# Minibinder mutations against coronafacic acid synthetase

The target is coronafacic acid synthetase from Actinomycetes, and the sequence used here may be a single domain of it.

Target sequence: MPEPIATGVRAPDAPRPAGAQVRYADPAAWLVCDLVGRVLRDWPGDREPVGVLGVSEYATGDTLRRVAAEVVKHAVSPLRFVAASPGTLVGLSCLQFGLHGPSLLLTMPPSDGLPVARVLAGRWLTGAAPAVLLVTHEVDRSGTHRGTCELLEAA

The site is a mostly helical, largely hydrophobic surface bordered by loops and a strand. The 64-residue minibinder covers it with three helices and a C-terminal tail.

Starting design: MEKLILKFAAEYREKARKAYEKGSDEKLLKKAAFSAINKFLAAGGKPEDIEKLAKNSNILPPRR

Predicted structure:
């Protein structure tokens, strides 16, 4: 049976995963990509119409801070600018796994945003997508990234 | 200054959308970012606001 939910953590200074398809991504985007990959590994459904709905207030904050530091040095990297866009939290997974359904990031704490996200996912499941990956992300005081990914399917 | 940020964030989002439609070419995304940054600065945008430009460029891959 497929495992419908994954949870995980990522250290603030963890290295870029081996075999990554892009040169730069925020640590949160890598974490989400790992969680999505685990949920989808043994899932037998068609990935193409799958939607992705994420909830994270912090989002790409680590990369945004890096961009701010690069501005001081007059050396802003365009690829790091791309990776700093909050939507890449879910967008990286859409690219990595060929997910072309609806996608959205709610820039809210999961405690506030998850109930909203479940309502939206439910609406998507009525016709816009046969399955939705519901993702949460947050960062604790030590800078450790934490997240969950749950696969929701139309009844 | 916030009007400039929103304007050039919107330009970047449109170019990024087009790059995703062409298979998410990293080169095209890099070019879109470079263009948006340089146009923002040329219009009087301040370098310290570039992170706000990135934050307001919340991009999602286009739906098929």

On the target, Pro78, Leu79, Phe81 and Val82 form a nonpolar patch, with Leu64, Val67, Ala68 and Val71 on a neighbouring helix. The binder's helices sit over this region, while its tail runs past target Ser85 toward His100 and the strand carrying Ser103 and Leu104. All structures and binding outcomes described here are computed, and none has been measured. Each mutant is made from, and compared with, the baseline, meaning the best design up to that point.

## K30F

The K30F mutant is predicted to bind more weakly than the starting design. Lys30, on binder helix 2, lies against target Pro78 and Leu79. The mutant cannot be placed reliably on the target, so its contacts are unknown, but a rigid ring may fit this spot less well than a flexible chain. The lysine stays.

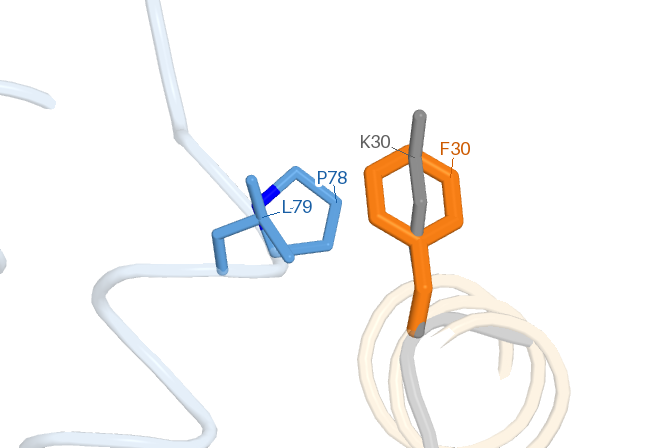
K30F beside target Pro78 and Leu79, with the old side chain in gray, the new one in orange and target residues in blue. Throughout, dashed lines are the polar contacts of just the one model drawn; a bond that most other predictions lack is treated as absent in the text.

## I37M

With I37M, predicted affinity decreases, and the baseline is unchanged. Ile37 on binder helix 2 rests against target Phe81. Methionine is also hydrophobic, but longer and more mobile. There is no dependable model of its position, so a poorer fit to the aromatic ring is only an inference.

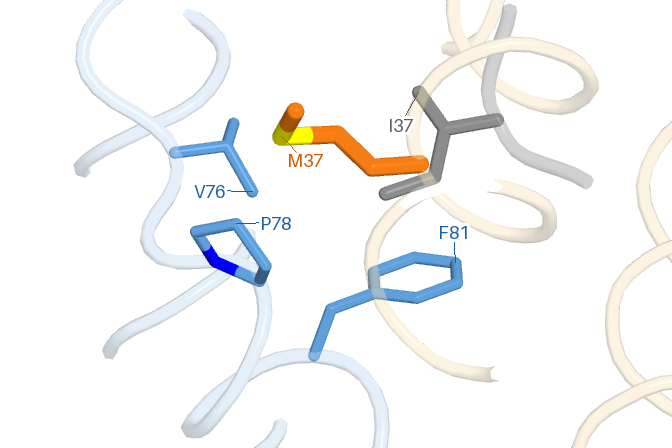
I37M with target Val76, Pro78 and Phe81.

## I37V

I37V is also predicted to bind worse and is not kept. Valine retains isoleucine's branching but is one carbon smaller, and may fall short of target Phe81, although the mutant's binding mode is uncertain. Together with the methionine result, this suggests that position 37 depends on shape as well as hydrophobicity.

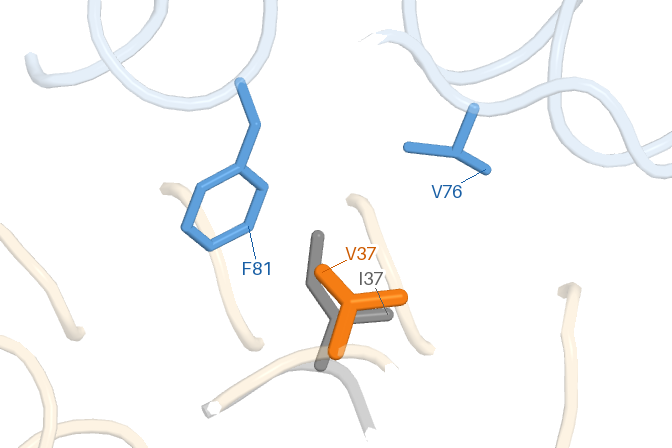
I37V with target Val76 and Phe81.

## Y12R

Y12R is expected to reduce affinity. Tyr12 reaches from binder helix 1 to target Phe81, and the mutant gives no trustworthy complex. Exchanging an aromatic ring for a charged group probably suits these nonpolar surroundings poorly. The baseline keeps its tyrosine.

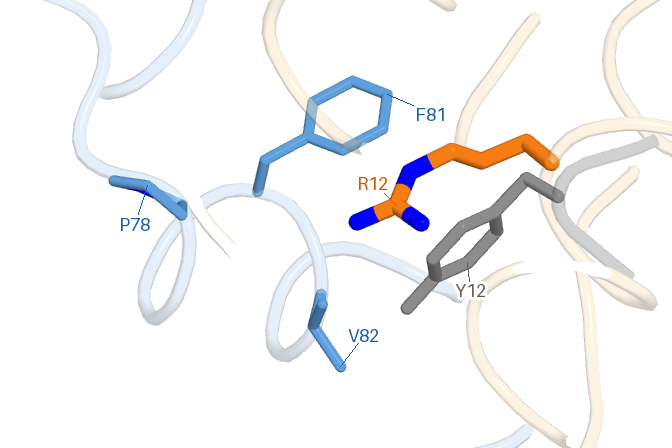
Y12R near target Pro78, Phe81 and Val82.

## A33E

The modelled interface deteriorates with A33E, so the mutation is dropped. Ala33 on binder helix 2 tucks against target Pro78 and Phe81. Where the glutamate goes is unresolved, but it would plausibly crowd this space and bury a charge among hydrophobic side chains.

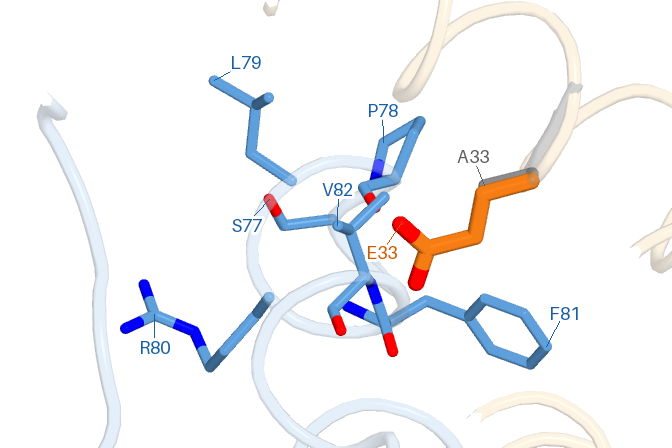
A33E laid onto the earlier design's pose, with target residues Ser77 through Val82.

## A54L

A54L is predicted to bind more weakly, and alanine is retained. Ala54 faces target Phe81 from binder helix 3. The leucine mutant has no reliable placement. One reading is that the helix approaches the target too closely here to accommodate a large side chain.

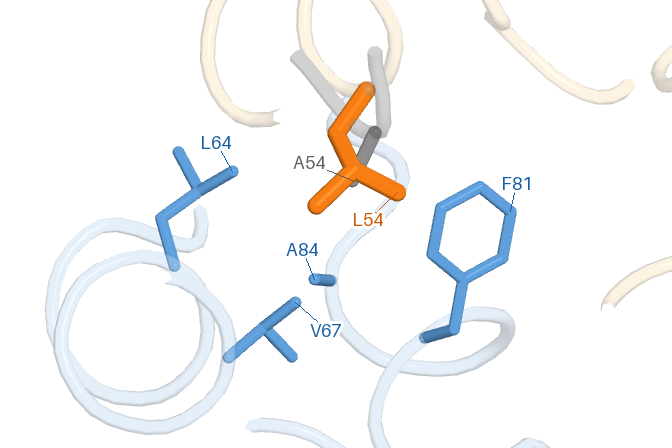
A54L among target Leu64, Val67, Phe81 and Ala84.

## L29I

Predicted affinity decreases with L29I, which is set aside. Leu29 on binder helix 2 contacts target Val82. Isoleucine is the same size but branches nearer the backbone, which could spoil that fit or suit the helix less well. The mutant's model is too uncertain to tell these apart.

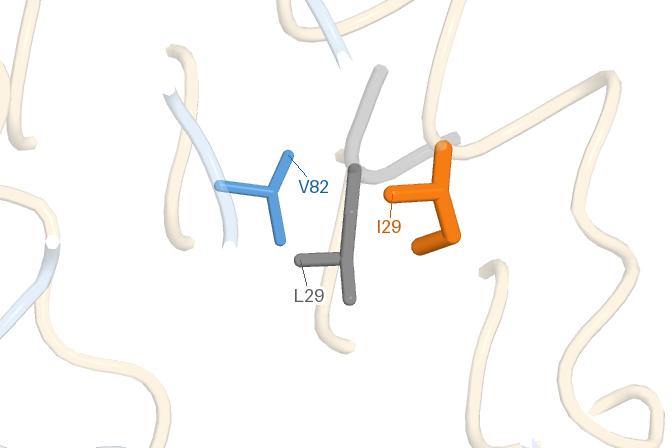
L29I next to target Val82.

## R64Y

R64Y leaves predicted affinity about the same and is not adopted. Arg64, the binder's last residue, lies against target His100 and hydrogen bonds to it, including backbone to backbone. The tyrosine mutant is not positioned with confidence, so the contacts cannot explain why the exchange is tolerated.

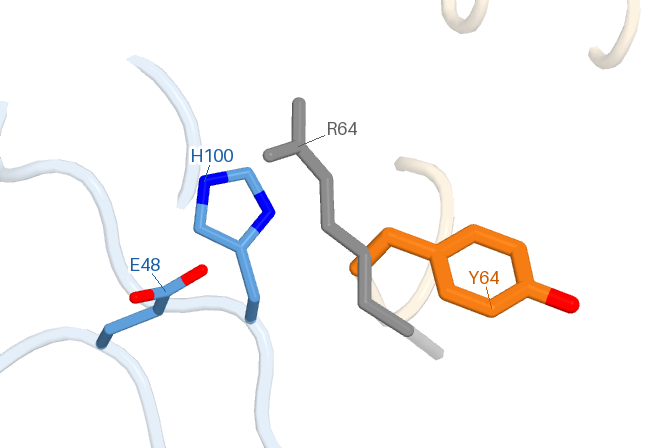
R64Y with target Glu48 and His100.

## I59V

The I59V mutant is predicted to bind more tightly and becomes the baseline. In the binder's tail, Ile59 leans on target Ser85 and makes a backbone hydrogen bond to it. Val59 keeps the bond, though not the packing in this model.

Elsewhere, binder Glu51 gains contact with target Leu64 and binder Ser57 with target Phe81, while binder Lys30 comes close to the like charge of target Arg23. The smaller side chain may let helix 3 settle differently, but these mixed changes point to no single cause.

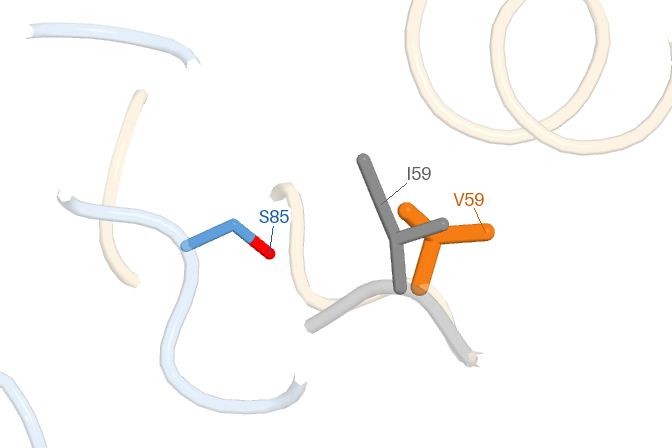
I59V beside target Ser85.

## P47K

P47K is predicted to bind far worse than the new baseline and is discarded. Pro47 on binder helix 3 only grazes target Val71, and the mutant yields no credible binding mode. So slight a contact does not explain so large a loss. The proline may instead help set the local shape of the binder's backbone.

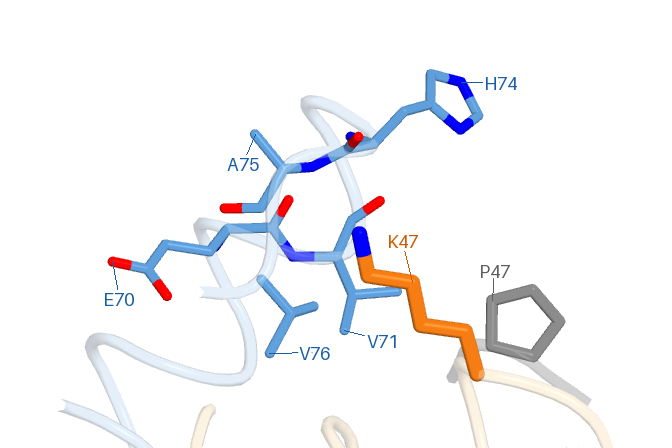
P47K laid onto the earlier design's pose, with target Glu70, Val71, His74, Ala75 and Val76.

## L53Y

With L53Y, the modelled interface deteriorates sharply. Leu53 on binder helix 3 is among the side chains surrounding target Phe81. Tyrosine's contacts cannot be established, but its larger ring and polar hydroxyl may be hard to fit into that hydrophobic cluster. Leucine remains in the baseline.

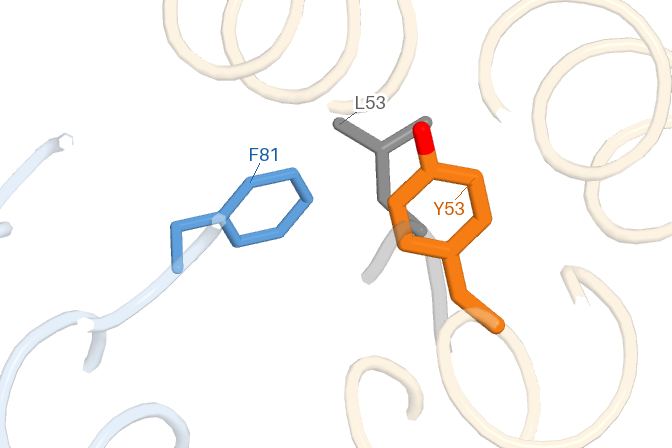
L53Y beside target Phe81.

## E51Y

Predicted affinity increases greatly with E51Y, making E51Y/I59V the baseline. Glu51 on binder helix 3 touches target Leu64 and Ala68, neither of which offers a partner for its charge. Tyr51 lies on target Val67 and Ala68, where a broad, uncharged ring is probably the better match.

Nearby contacts shift as well. Binder Ala54 now meets target Ala84, and both binder Ser57 and the backbone of binder Asn58 hydrogen bond to target Ser85. Packing is lost between Ser57 and target Phe81, and between Asn58 and target Pro86. This rearrangement may contribute to the gain.

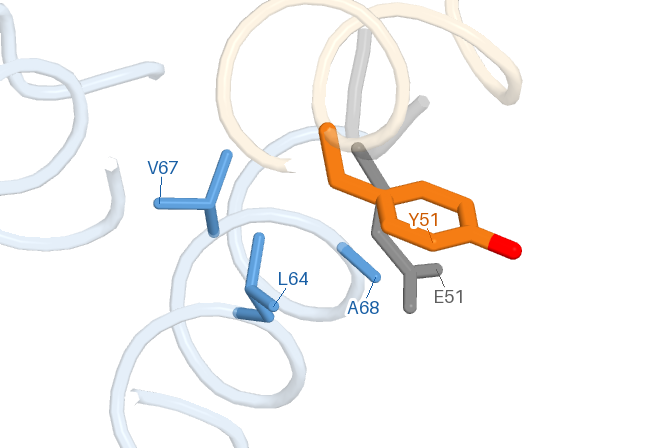
E51Y with target Leu64, Val67 and Ala68.

## I50L

I50L is expected to reduce affinity severely and is not carried forward. Ile50 on binder helix 3 fits among target Val71, Val76 and Phe81, bridging neighbouring parts of the site. No reliable complex emerges for leucine. Since the two residues are isomers, the loss suggests that the position of the branch matters here.

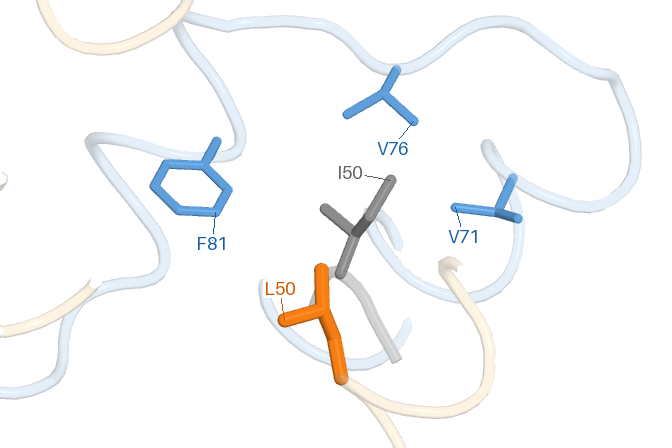
I50L laid onto the earlier design's pose, with target Val71, Val76 and Phe81.

## Y51V

The Y51V mutant is predicted to bind much more weakly, so tyrosine stays. Valine still touches target Val67 and Ala68, but the rearrangement seen with tyrosine reverses. Binder Ala54 leaves target Ala84, binder Asn58 loses its backbone bond to target Ser85, and binder Ser57 bonds to that serine through its backbone instead. Ser57 and Asn58 return to target Phe81 and Pro86, respectively. Hydrophobicity alone appears insufficient, and the ring's size may determine how helix 3 sits.

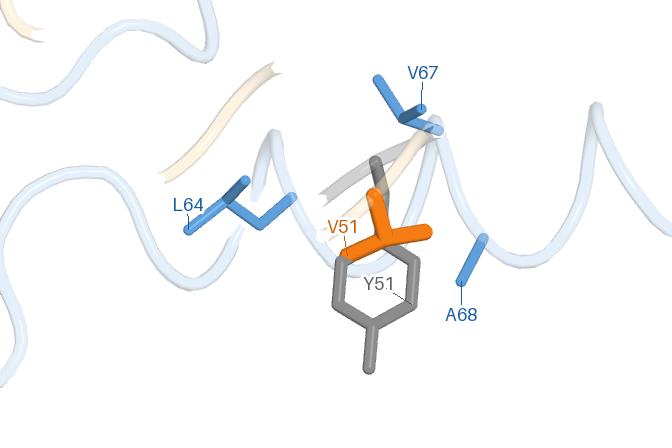
Y51V with target Leu64, Val67 and Ala68.

## K30E

K30E is predicted to bind about as well as the baseline, which keeps Lys30. Glutamate preserves the contacts with target Pro78 and Leu79 and adds a salt bridge to target Arg23. Binder Glu26 also reaches target Val22, while binder Val59 loses the packing against target Ser85 that it has in the current baseline. Surface salt bridges often bring little net benefit because both charges are already well hydrated, which may be the case here.

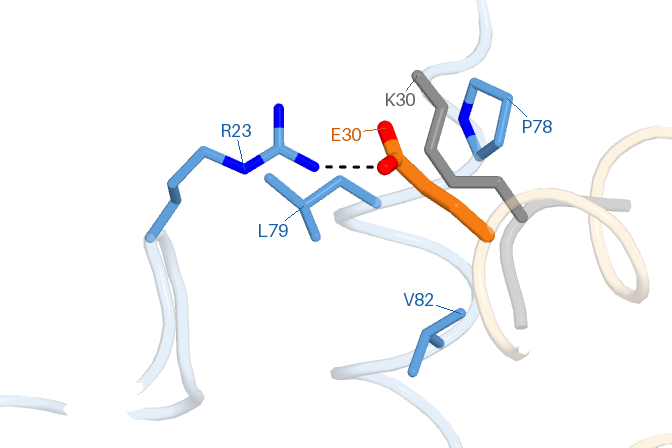
K30E with target Arg23, Pro78, Leu79 and Val82.

## F34S

The modelled interface improves with F34S, and the baseline becomes F34S/E51Y/I59V. Phe34 on binder helix 2 presses against target Pro78, whereas serine hardly reaches it, and nothing is gained elsewhere. The contacts do not account for the improvement. Possibly the bulky ring is awkward here and a small polar residue is easier to accommodate.

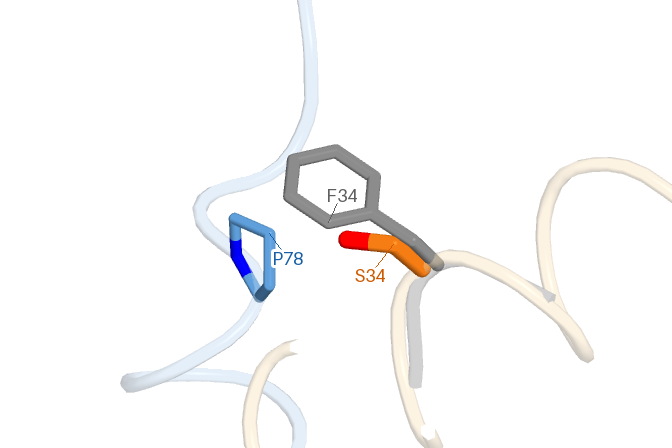
F34S next to target Pro78.

## L60S

L60S is predicted to bind worse and is left out. Leu60 in the binder's tail covers target Gly87, Ser103 and Leu104, while serine only brushes the latter two. Binder Ser24 and Ile50 also lose touch with target Leu95 and Val71, respectively, and binder Asn58 loses its backbone bond to target Ser85. New contacts, from binder Tyr20 to target Thr88 and Gly91 and from binder Glu26 to target Val22, apparently do not compensate. Leucine probably anchors the tail to the strand.

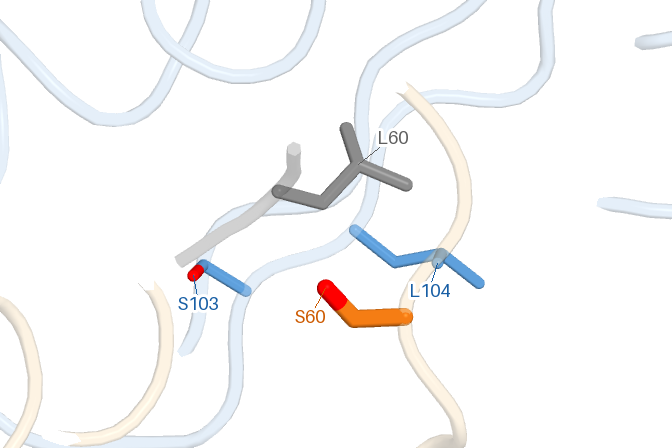
L60S with the old binder laid onto the new pose, beside target Ser103 and Leu104.

## S24M

Predicted affinity is essentially unchanged by S24M, and serine is retained. Either residue in this binder loop contacts target Leu95. The backbone of binder Pro61 gains a hydrogen bond to target Ser103, but binder Ile50 and Val59 lose their packing against target Val71 and Ser85, respectively. These changes may roughly cancel.

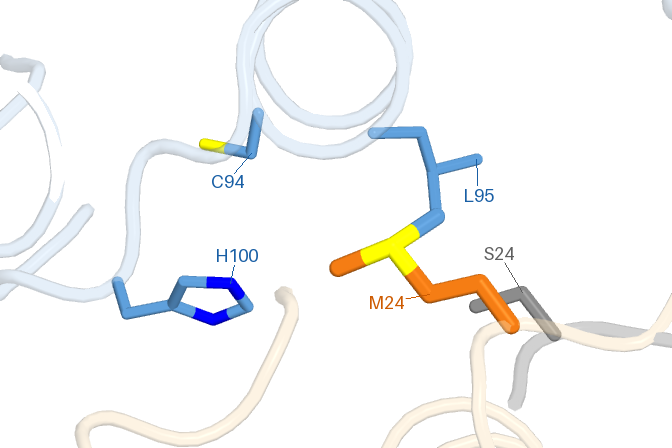
S24M near target Cys94, Leu95 and His100.

## Y51Q

Y51Q is expected to reduce affinity, leaving the baseline as it is. Glutamine keeps the contact with target Ala68 but loses the one with Val67. As with glutamate and valine, the likely shortcoming is that it cannot cover this nonpolar helix surface as the tyrosine ring does.

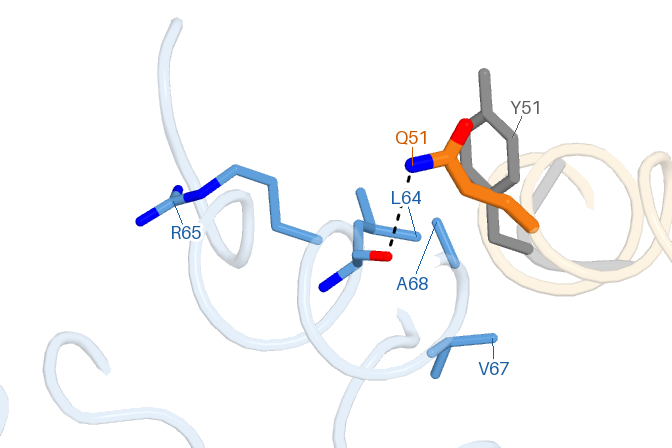
Y51Q with target Leu64, Arg65, Val67 and Ala68.

## The combined design: F34S/E51Y/I59V

The best design of the series carries F34S/E51Y/I59V. It is predicted to bind far more tightly than the starting design, and its interface is modelled with confidence. E51Y gives the largest step among the retained mutations.

Final sequence: MEKLILKFAAEYREKARKAYEKGSDEKLLKKAASSAINKFLAAGGKPEDIYKLAKNSNVLPPRR

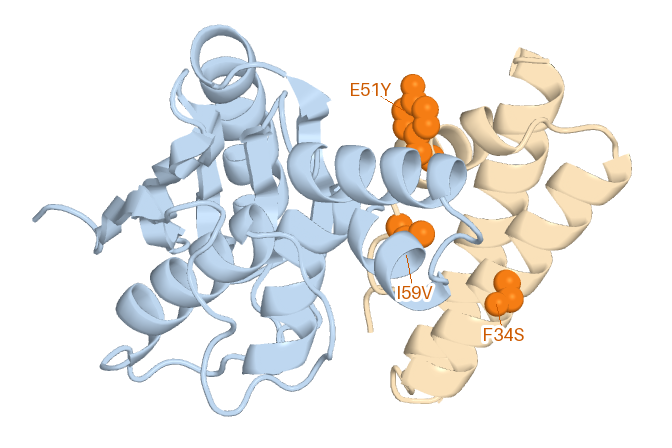
The whole final complex, with the target in pale blue, the binder in pale orange and the side chains that differ from the start as orange spheres.

## What the predictions favor on this target

The predictions favor a closely fitted hydrophobic cluster around target Phe81, built from binder Tyr12, Ala33, Ile37, Ile50, Leu53 and Ala54, with binder Leu29 on the adjacent target Val82. Among the residues compared, that means alanine at 33 and 54, isoleucine at 37 and 50, leucine at 29 and 53, and tyrosine at 12. Beside this cluster, binder position 51 does best with a tyrosine ring across target Val67 and Ala68. Proline is preferred to lysine at 47, and serine to phenylalanine at 34, although neither preferred residue makes much contact.

In the binder's tail, the models favor valine over isoleucine at 59 and a hydrophobic leucine at 60 against the target strand, with binder residues 57 to 59 hydrogen bonding to target Ser85. Binder Glu26 forms a salt bridge with target Arg23 in both the starting and final designs, but no mutant tests its value. There is more latitude at binder positions 24, 30 and 64, which accept methionine, glutamate and tyrosine, respectively, with little predicted change.

The changes to avoid are added charge or bulk around target Phe81, phenylalanine at binder position 30, and smaller replacements for binder Tyr51 or Leu60. Even conservative exchanges among leucine, isoleucine and valine lower predicted affinity where tried at binder positions 29, 37 and 50, so side-chain shape appears to matter here alongside hydrophobicity.